Redesigning a nanobody against an Hsp90 ATPase activator homologue domain

The target is an Activator of Hsp90 ATPase homologue 1/2-like C-terminal domain-containing protein.

Target sequence: MGFPDRIERTVELAHPPEKVWTAITTAEGLGTWFGNEARIDLRPGGEAWLRWDEGGSQQLRVERVERPRIFGFTWQIYGLPAEDPRRTYVEFTLEPTGAGTRLTVVETGFAQLADDEHKTAHSGNVDGWAQELGELVTYLDAA

Starting nanobody, numbered sequentially along the chain: QVQLQESGGGLVQPGGSLRLSCAASGTTVYGKAMGWYRQAPGKERELVASISSFGGANYAESVEGRFTISRDNVKNTLYLQMNSLKPEDTAMYYCRDIRSDSWGQGTQVTVSS

Modelled complex:
Amino acid sequence: MGFPDRIERTVELAHPPEKVWTAITTAEGLGTWFGNEARIDLRPGGEAWLRWDEGGSQQLRVERVERPRIFGFTWQIYGLPAEDPRRTYVEFTLEPTGAGTRLTVVETGFAQLADDEHKTAHSGNVDGWAQELGELVTYLDAA
Amino acid sequence: QVQLQESGGGLVQPGGSLRLSCAASGTTVYGKAMGWYRQAPGKERELVASISSFGGANYAESVEGRFTISRDNVKNTLYLQMNSLKPEDTAMYYCRDIRSDSWGQGTQVTVSS
């Protein structure tokens, strides 16, 4: 029996790394493609916050900022009570591909969860990343 | 192509419970913005409950504490558990994939006094 610890997803974006960086690290970008409202103090140890019109919010802690290549944060685990102290770590990596960018998102830390908690959080976030990265593409193409 | 099919409606006495189901095809219900809406005769369609990709659930004030939205990844199904039902909850209930604006056909809930 193995419970995957991580999610990994790579998308090819037809936009330069600096444009992608702005979309994933600013309140305007995050509050449009990812959530509906966002705040971010973009520095290691900084706090960030996201809210969705359809329900809920997330508190984030910025962990890595290496412009324009690496942006990482920790956040609450989907499906757990808001006061649960356990977190997963999300890292975006941007690689130039000529006129575009290869963006990879990795989320790790699901192995700290047991059975039903793991299935809920991992499966939810697999599908959540698929949806929100599609929104990122739409956002970038429109800007 | 997204297709949503509601079921589980019916006739129930005040104070009773029902569980509505929304089976999805051509999409997943997990990790997406999904919602339950209702429309009583002569009234506009209103949001009952919604659930976001990463954030959680939201409820209309009139149903808070009585209704619970949830989803089952294995069955690819969105649920609405409705407890302590009142005559005012009588309506056609619809499932919606919010971002694609896709709707089901609806399932009738009737709470008779």
């Amino acid at each position: 029996m193995g419970f995957p610890d991580r999610i990994e997803r790579t998308v090819e974006l037809a936009h330069p790394p600096e444009k992608v960086w702005t979309a994933i690290t600013t309140a305007e970008g995050l509050g449009t493609w990812f959530g509906n409202e966002a705040r971010i103090d973009l520095r290691p140890g900084g706090e960030a916050w996201l809210r969705w019109d359809e329900g809920g919010s997330q508190q984030l802690r910025v962990e890595r900022v290496e412009r324009p290549r690496i942006f990482g944060f920790t956040w609450q685990i989907y499906g757990l009570p808001a006061e649960d102290p356990r977190r997963t770590y999300v890292e975006f990596t941007l690689e130039p591909t000529g006129a575009g960018t290869r963006l990879t998102v990795v989320e790790t830390g699901f192995a700290q969860l047991a059975d039903d908690e793991h299935k809920t959080a991992h499966s939810g976030n697999v599908d959540g990343w698929a949806q929100e990265l599609g929104e990122l593409v739409t956002y970038l193409d429109a800007a | 192509q997204v297709q949503l099919q509601e079921s589980g409606g019916g006739l129930v006495q005040p104070g009773g419970s029902l569980r509505l189901s929304c089976a999805a095809s051509g999409t997943t219900v997990y990790g997406k913005a999904m919602g339950w809406y209702r429309q009583a005769p002569g009234k506009e369609r209103e949001l009952v409950a919604s659930i976001s990709s990463f954030g959680g659930a939201n409820y209309a004030e009139s149903v808070e504490g009585r209704f619970t939205i949830s989803r089952d990844n294995v069955k690819n199904t969105l649920y609405l558990q409705m407890n302590s039902l009142k005559p005012e909850d009588t309506a056609m209930y619809y499932c919606r994939d919010i971002r694609s604006d896709s709707w089901g056909q609806g399932t009738q809930v009737t709470v008779s006094s």

All structures and binding effects here are computed, and none has been checked by experiment.

1. R99K changes a CDR3 arginine that forms salt bridges with target E54, E132 and E135. Predicted affinity is essentially unchanged, and the starting design remains the parent. Lysine bridges only to E135, so keeping the positive charge may matter more than reaching all three acids.

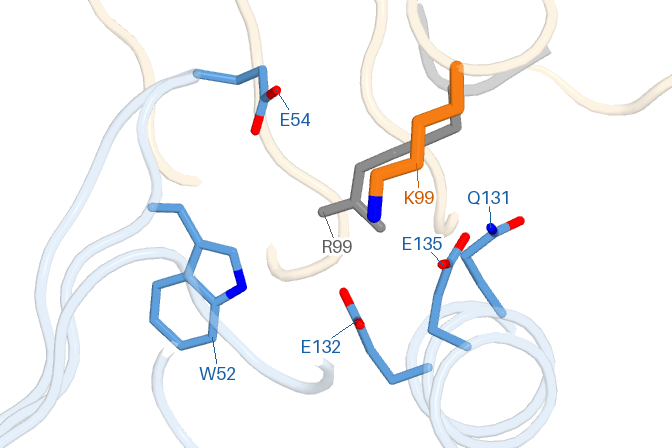
R99K near target E54, E132 and E135, with the old side chain gray, the new one orange and target residues blue. In every panel, a dashed line is a polar contact in that particular model; the discussion ignores those that don't recur across predictions.

2. G31F/S50T/S52G/R99H replaces a CDR1 glycine grazing the target's G124–Q131 helix, two CDR2 serines that hydrogen-bond to the backbone of target E54 and G55, and the same arginine. The mutant is a far poorer predicted binder, with no reliable docking geometry. Phenylalanine may crowd the helix, but the four swaps cannot be separated.

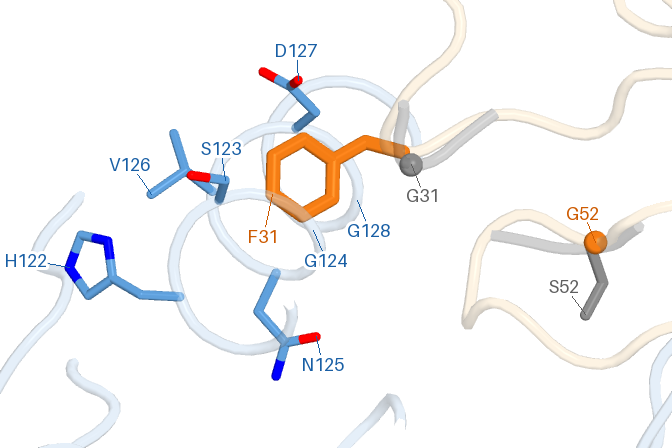
G31F and S52G laid onto the parent's pose, with target H122 through G128.

3. Y30D/S50K/G56W alters a CDR1 tyrosine lying against target T120, S123, G124 and D127, the serine bonded to target E54, and a CDR2 glycine whose backbone pairs with target G55. It scores far below the parent and finds no convincing placement. Aspartate beside D127 and the added CDR2 bulk are both plausible causes.

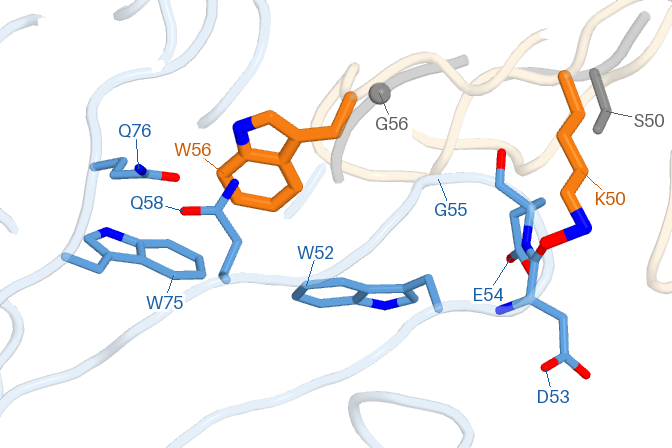
G56W and S50K near target W52 through G55.

4. A33H/S52F/S53P/G55V changes four small residues. Binder A33 rests on target E54, S52 contacts target W52, E54 and G55, S53 hydrogen-bonds to target E132, and binder G55 grazes target G55. Predicted affinity increases greatly, making this the new parent. The pose shifts: binder H33 bonds to the target D53 backbone, while F52, P53 and V55 all press against target W52. Framework Y37 and L47 also reach target E54. Enclosing the tryptophan in nonpolar groups probably helps, though no single swap can take the credit.

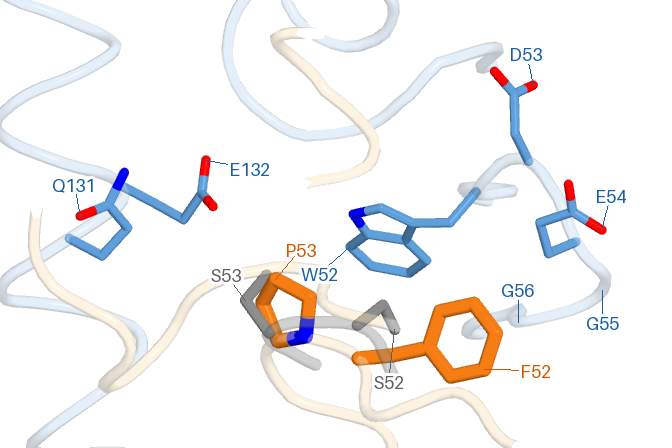
S52F and S53P with target W52, E54, G55 and E132.

5. T28N/K32R/R99K swaps two CDR1 residues at target Q131, with T28 brushing it and K32 resting on it, plus R99, now bonded to the backbone of target T32 and F34. The mutant scores level with the parent and is set aside. Binder N28 makes no lasting contact, R32 stays on Q131, and K99 pairs with target E135. Conserved charge and polarity may explain the tolerance.

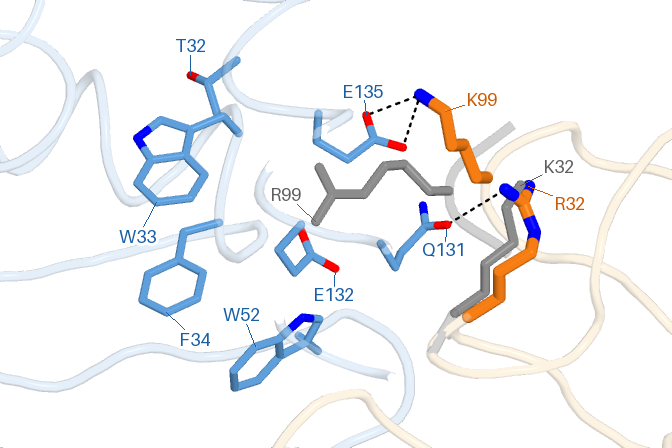
R99K and K32R near target T32, F34, Q131 and E135.

6. Y30A trims the tyrosine that now lies against target D127. This is a better predicted binder and becomes the parent. Alanine still touches D127, so the ring appears dispensable, although the contacts do not explain the gain.

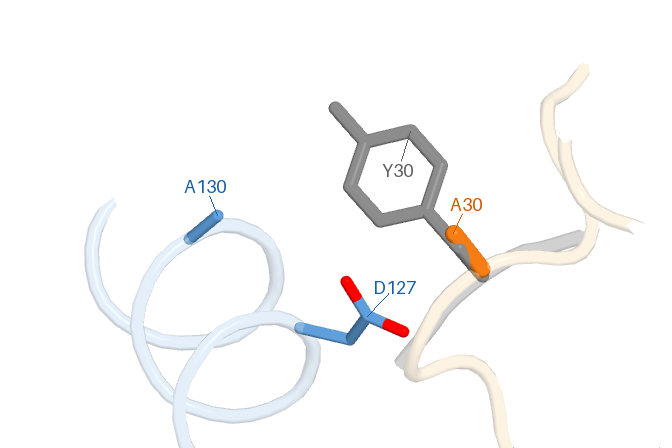
Y30A beside target D127 and A130.

7. S50R puts a long cation in place of a serine only lightly touching target E54. Predicted affinity decreases sharply. Arginine contacts E54 and bonds to its backbone, but forms no salt bridge. Binder Y37 loses its hold on E54, and H33 leaves target W52. The larger residue seems to displace useful neighbors.

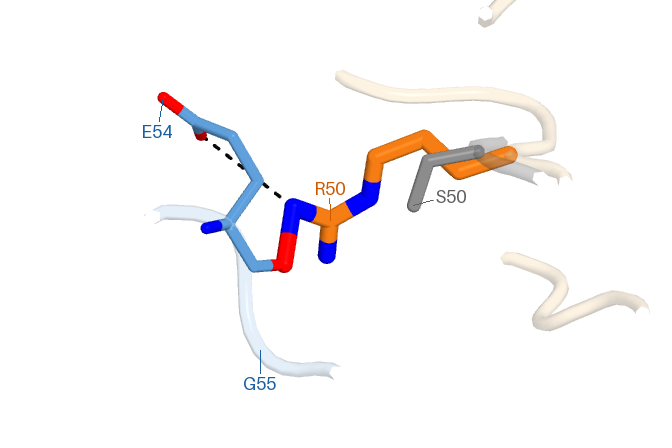
S50R beside target E54 and G55.

8. R99K returns on this parent, where arginine bonds to the target T32 backbone and pairs with target E132. Predicted affinity holds steady, so arginine stays. Lysine keeps the salt bridge and bonds to the target W33 backbone instead, suggesting that either cation serves.

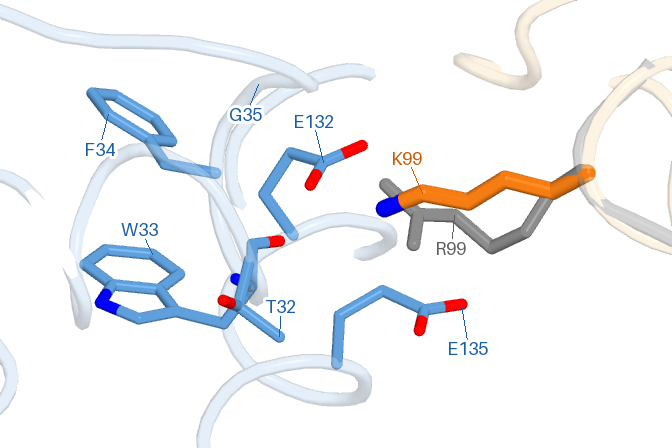
R99K with target T32 through G35, E132 and E135.

9. G56P replaces the glycine skimming target loop residues Y78 and G79. The mutant scores below the parent. Proline just reaches target L80, while binder H33 trades target W52 and D53 for a bond to E132. Proline's constrained backbone may reshape CDR2 and disturb its neighbors.

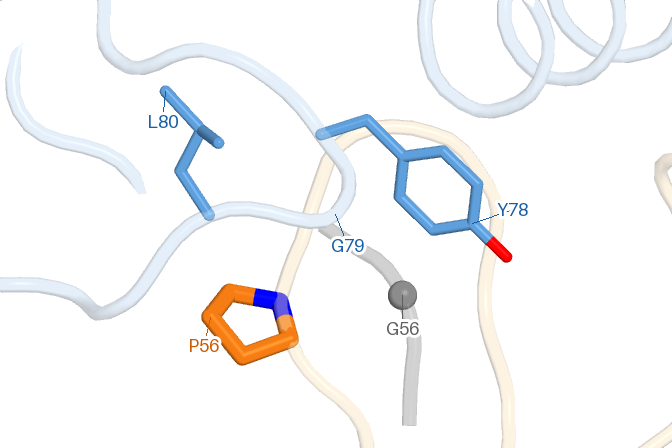
G56P beside target Y78, G79 and L80.

10. G31Y/K32S/F52Y/P53W changes the glycine facing target D127, G128, Q131 and E132, the lysine on Q131, and two residues covering target W52. The result is a much poorer predicted binder without a dependable pose. Large rings at binder positions 31 and 53 could overfill tight spaces, but neither is tested alone.

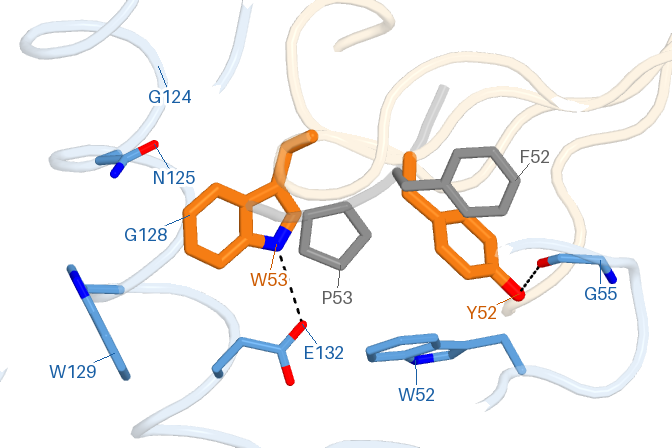
P53W and F52Y with target W52, G55, G128 and E132.

11. V29I/H33N/G56P/N58K swaps a valine with no stable target contact, the histidine on target W52 and D53, the glycine near target Y78 and G79, and an asparagine grazing target E54 and G55. Predicted affinity decreases. Binder I29 stays out of contact and K58 rests on target G55, while N33 lacks the D53 bond and P53 leaves W52. G56P is unfavorable by itself and may account for the drop.

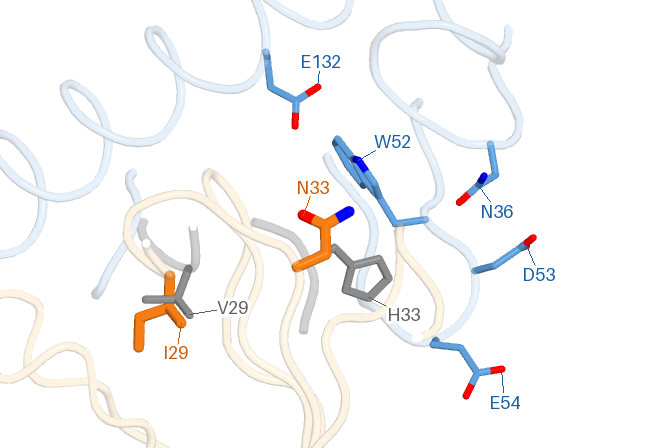
H33N and V29I with target W52, D53 and E132.

12. G31N adds a side chain where glycine skims target D127, G128, Q131 and E132. The mutant scores well below the parent, by a wide margin. Asparagine contacts D127, but binder P53 loses target W52. This lone swap suggests that the close approach to the helix leaves little room for a side chain.

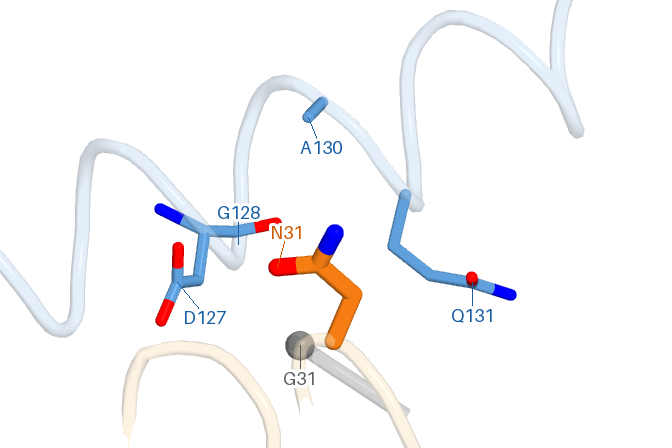
G31N beside target D127, G128 and Q131.

13. G31H/H33N/S50H changes that same glycine, the histidine on target W52 and D53, and the serine near target E54. Again predicted affinity decreases steeply. Binder H31 meets target Q131, N33 keeps the D53 bond, and H50 contacts E54, but A30 leaves target D127 and Y37 leaves E54. Crowding at 31 and 50 would fit the earlier single swaps.

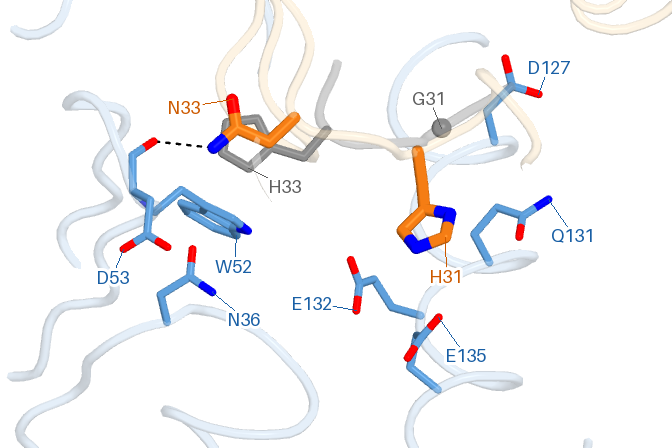
G31H and H33N with target W52, D53, D127 and Q131.

14. K32R/G56S/S100T replaces the lysine on target Q131, the glycine near target Y78 and G79, and a CDR3 serine with no persistent contact. The mutant scores above the parent and takes its place. Binder R32 hydrogen-bonds to Q131 and forms a salt bridge with target E135, while T28 and A30 also gain bonds to Q131. Binder S56 only brushes the loop, and T100 remains out of contact. The polar network is a likely contributor, but K32R brought no net gain in mutant 5, so the credit stays with the combination.

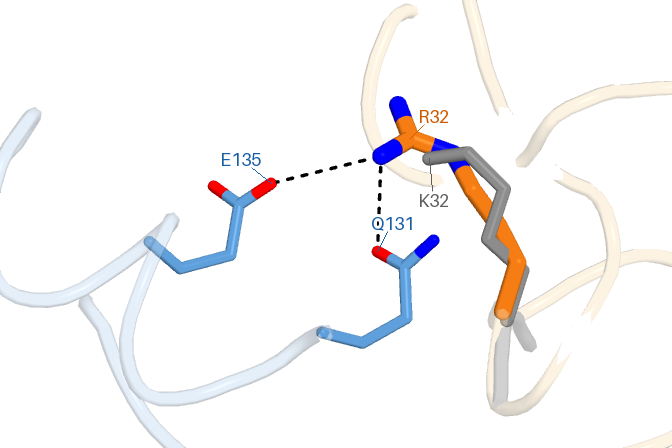
K32R with target Q131 and E135.

15. G31L/S50A/F54Y/S56N alters the helix-facing glycine, the serine again bonded to the target E54 backbone, and the serine near target Y78–L80. It also changes the CDR2 phenylalanine nestled among target F34, W75, N125, G128, W129 and E132. This is a far poorer predicted binder. Binder Y54 and N56 add hydrogen bonds to the target backbone, but L31 makes no stable contact, A50 loses its bond, and T28 releases target Q131. Bulk at 31 may outweigh the new bonds, leaving tyrosine's own effect unknown.

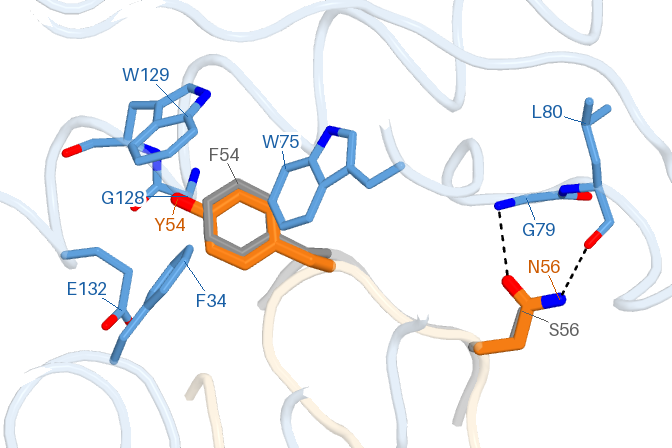
F54Y and S56N with target F34, W75, G79, L80, G128 and W129.

16. H33Y/F54L/R96A replaces the histidine on target W52 and D53, the pocket phenylalanine, and a CDR3 arginine paired with target E54. Predicted affinity decreases greatly, and no credible pose emerges. Leucine may underfill the aromatic pocket, and alanine cannot form the salt bridge, but their effects are inseparable from that of H33Y.

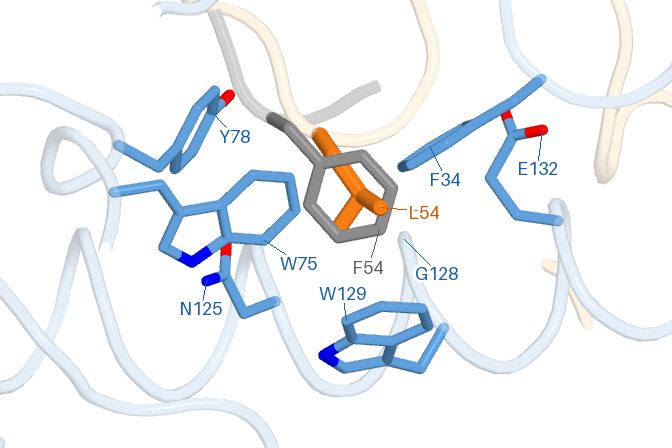
F54L with target F34, W75, W129 and E132.

The best design is mutant 14, carrying Y30A/K32R/A33H/S52F/S53P/G55V/G56S/S100T. It is a far better predicted binder than the start, with a confidently modeled interface.

Final sequence: QVQLQESGGGLVQPGGSLRLSCAASGTTVAGRHMGWYRQAPGKERELVASIFPFVSANYAESVEGRFTISRDNVKNTLYLQMNSLKPEDTAMYYCRDIRTDSWGQGTQVTVSS

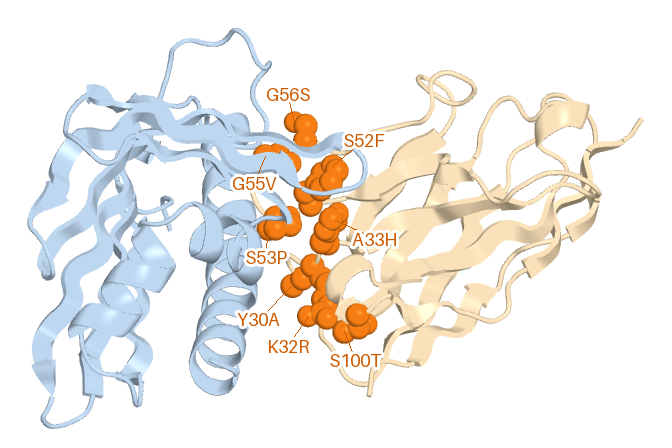
The final complex, with the target pale blue, the binder pale orange and side chains that differ from the start as orange spheres.

The predictions favor a nonpolar CDR2 core. Binder F54 fills the pocket lined by target F34, W75 and W129, though it is never varied alone. Binder F52, P53 and V55 surround target W52, joined by H33, which also bonds to the target D53 backbone.

Around that core, the models favor polar and positive partners. Binder R32 and either arginine or lysine at 99 complement target E132 and E135, while T28, the A30 backbone and R32 bond to target Q131. Binder Y37, S50, N58 and R96 hold target E54.

Elsewhere, the predictions favor small residues: alanine at binder position 30, glycine at 31, serine at 50, and glycine or serine at 56. Avoid side chains at 31, bulk at 50 and proline at 56, since the contacts they add tend to come at the cost of those around target W52 and E54.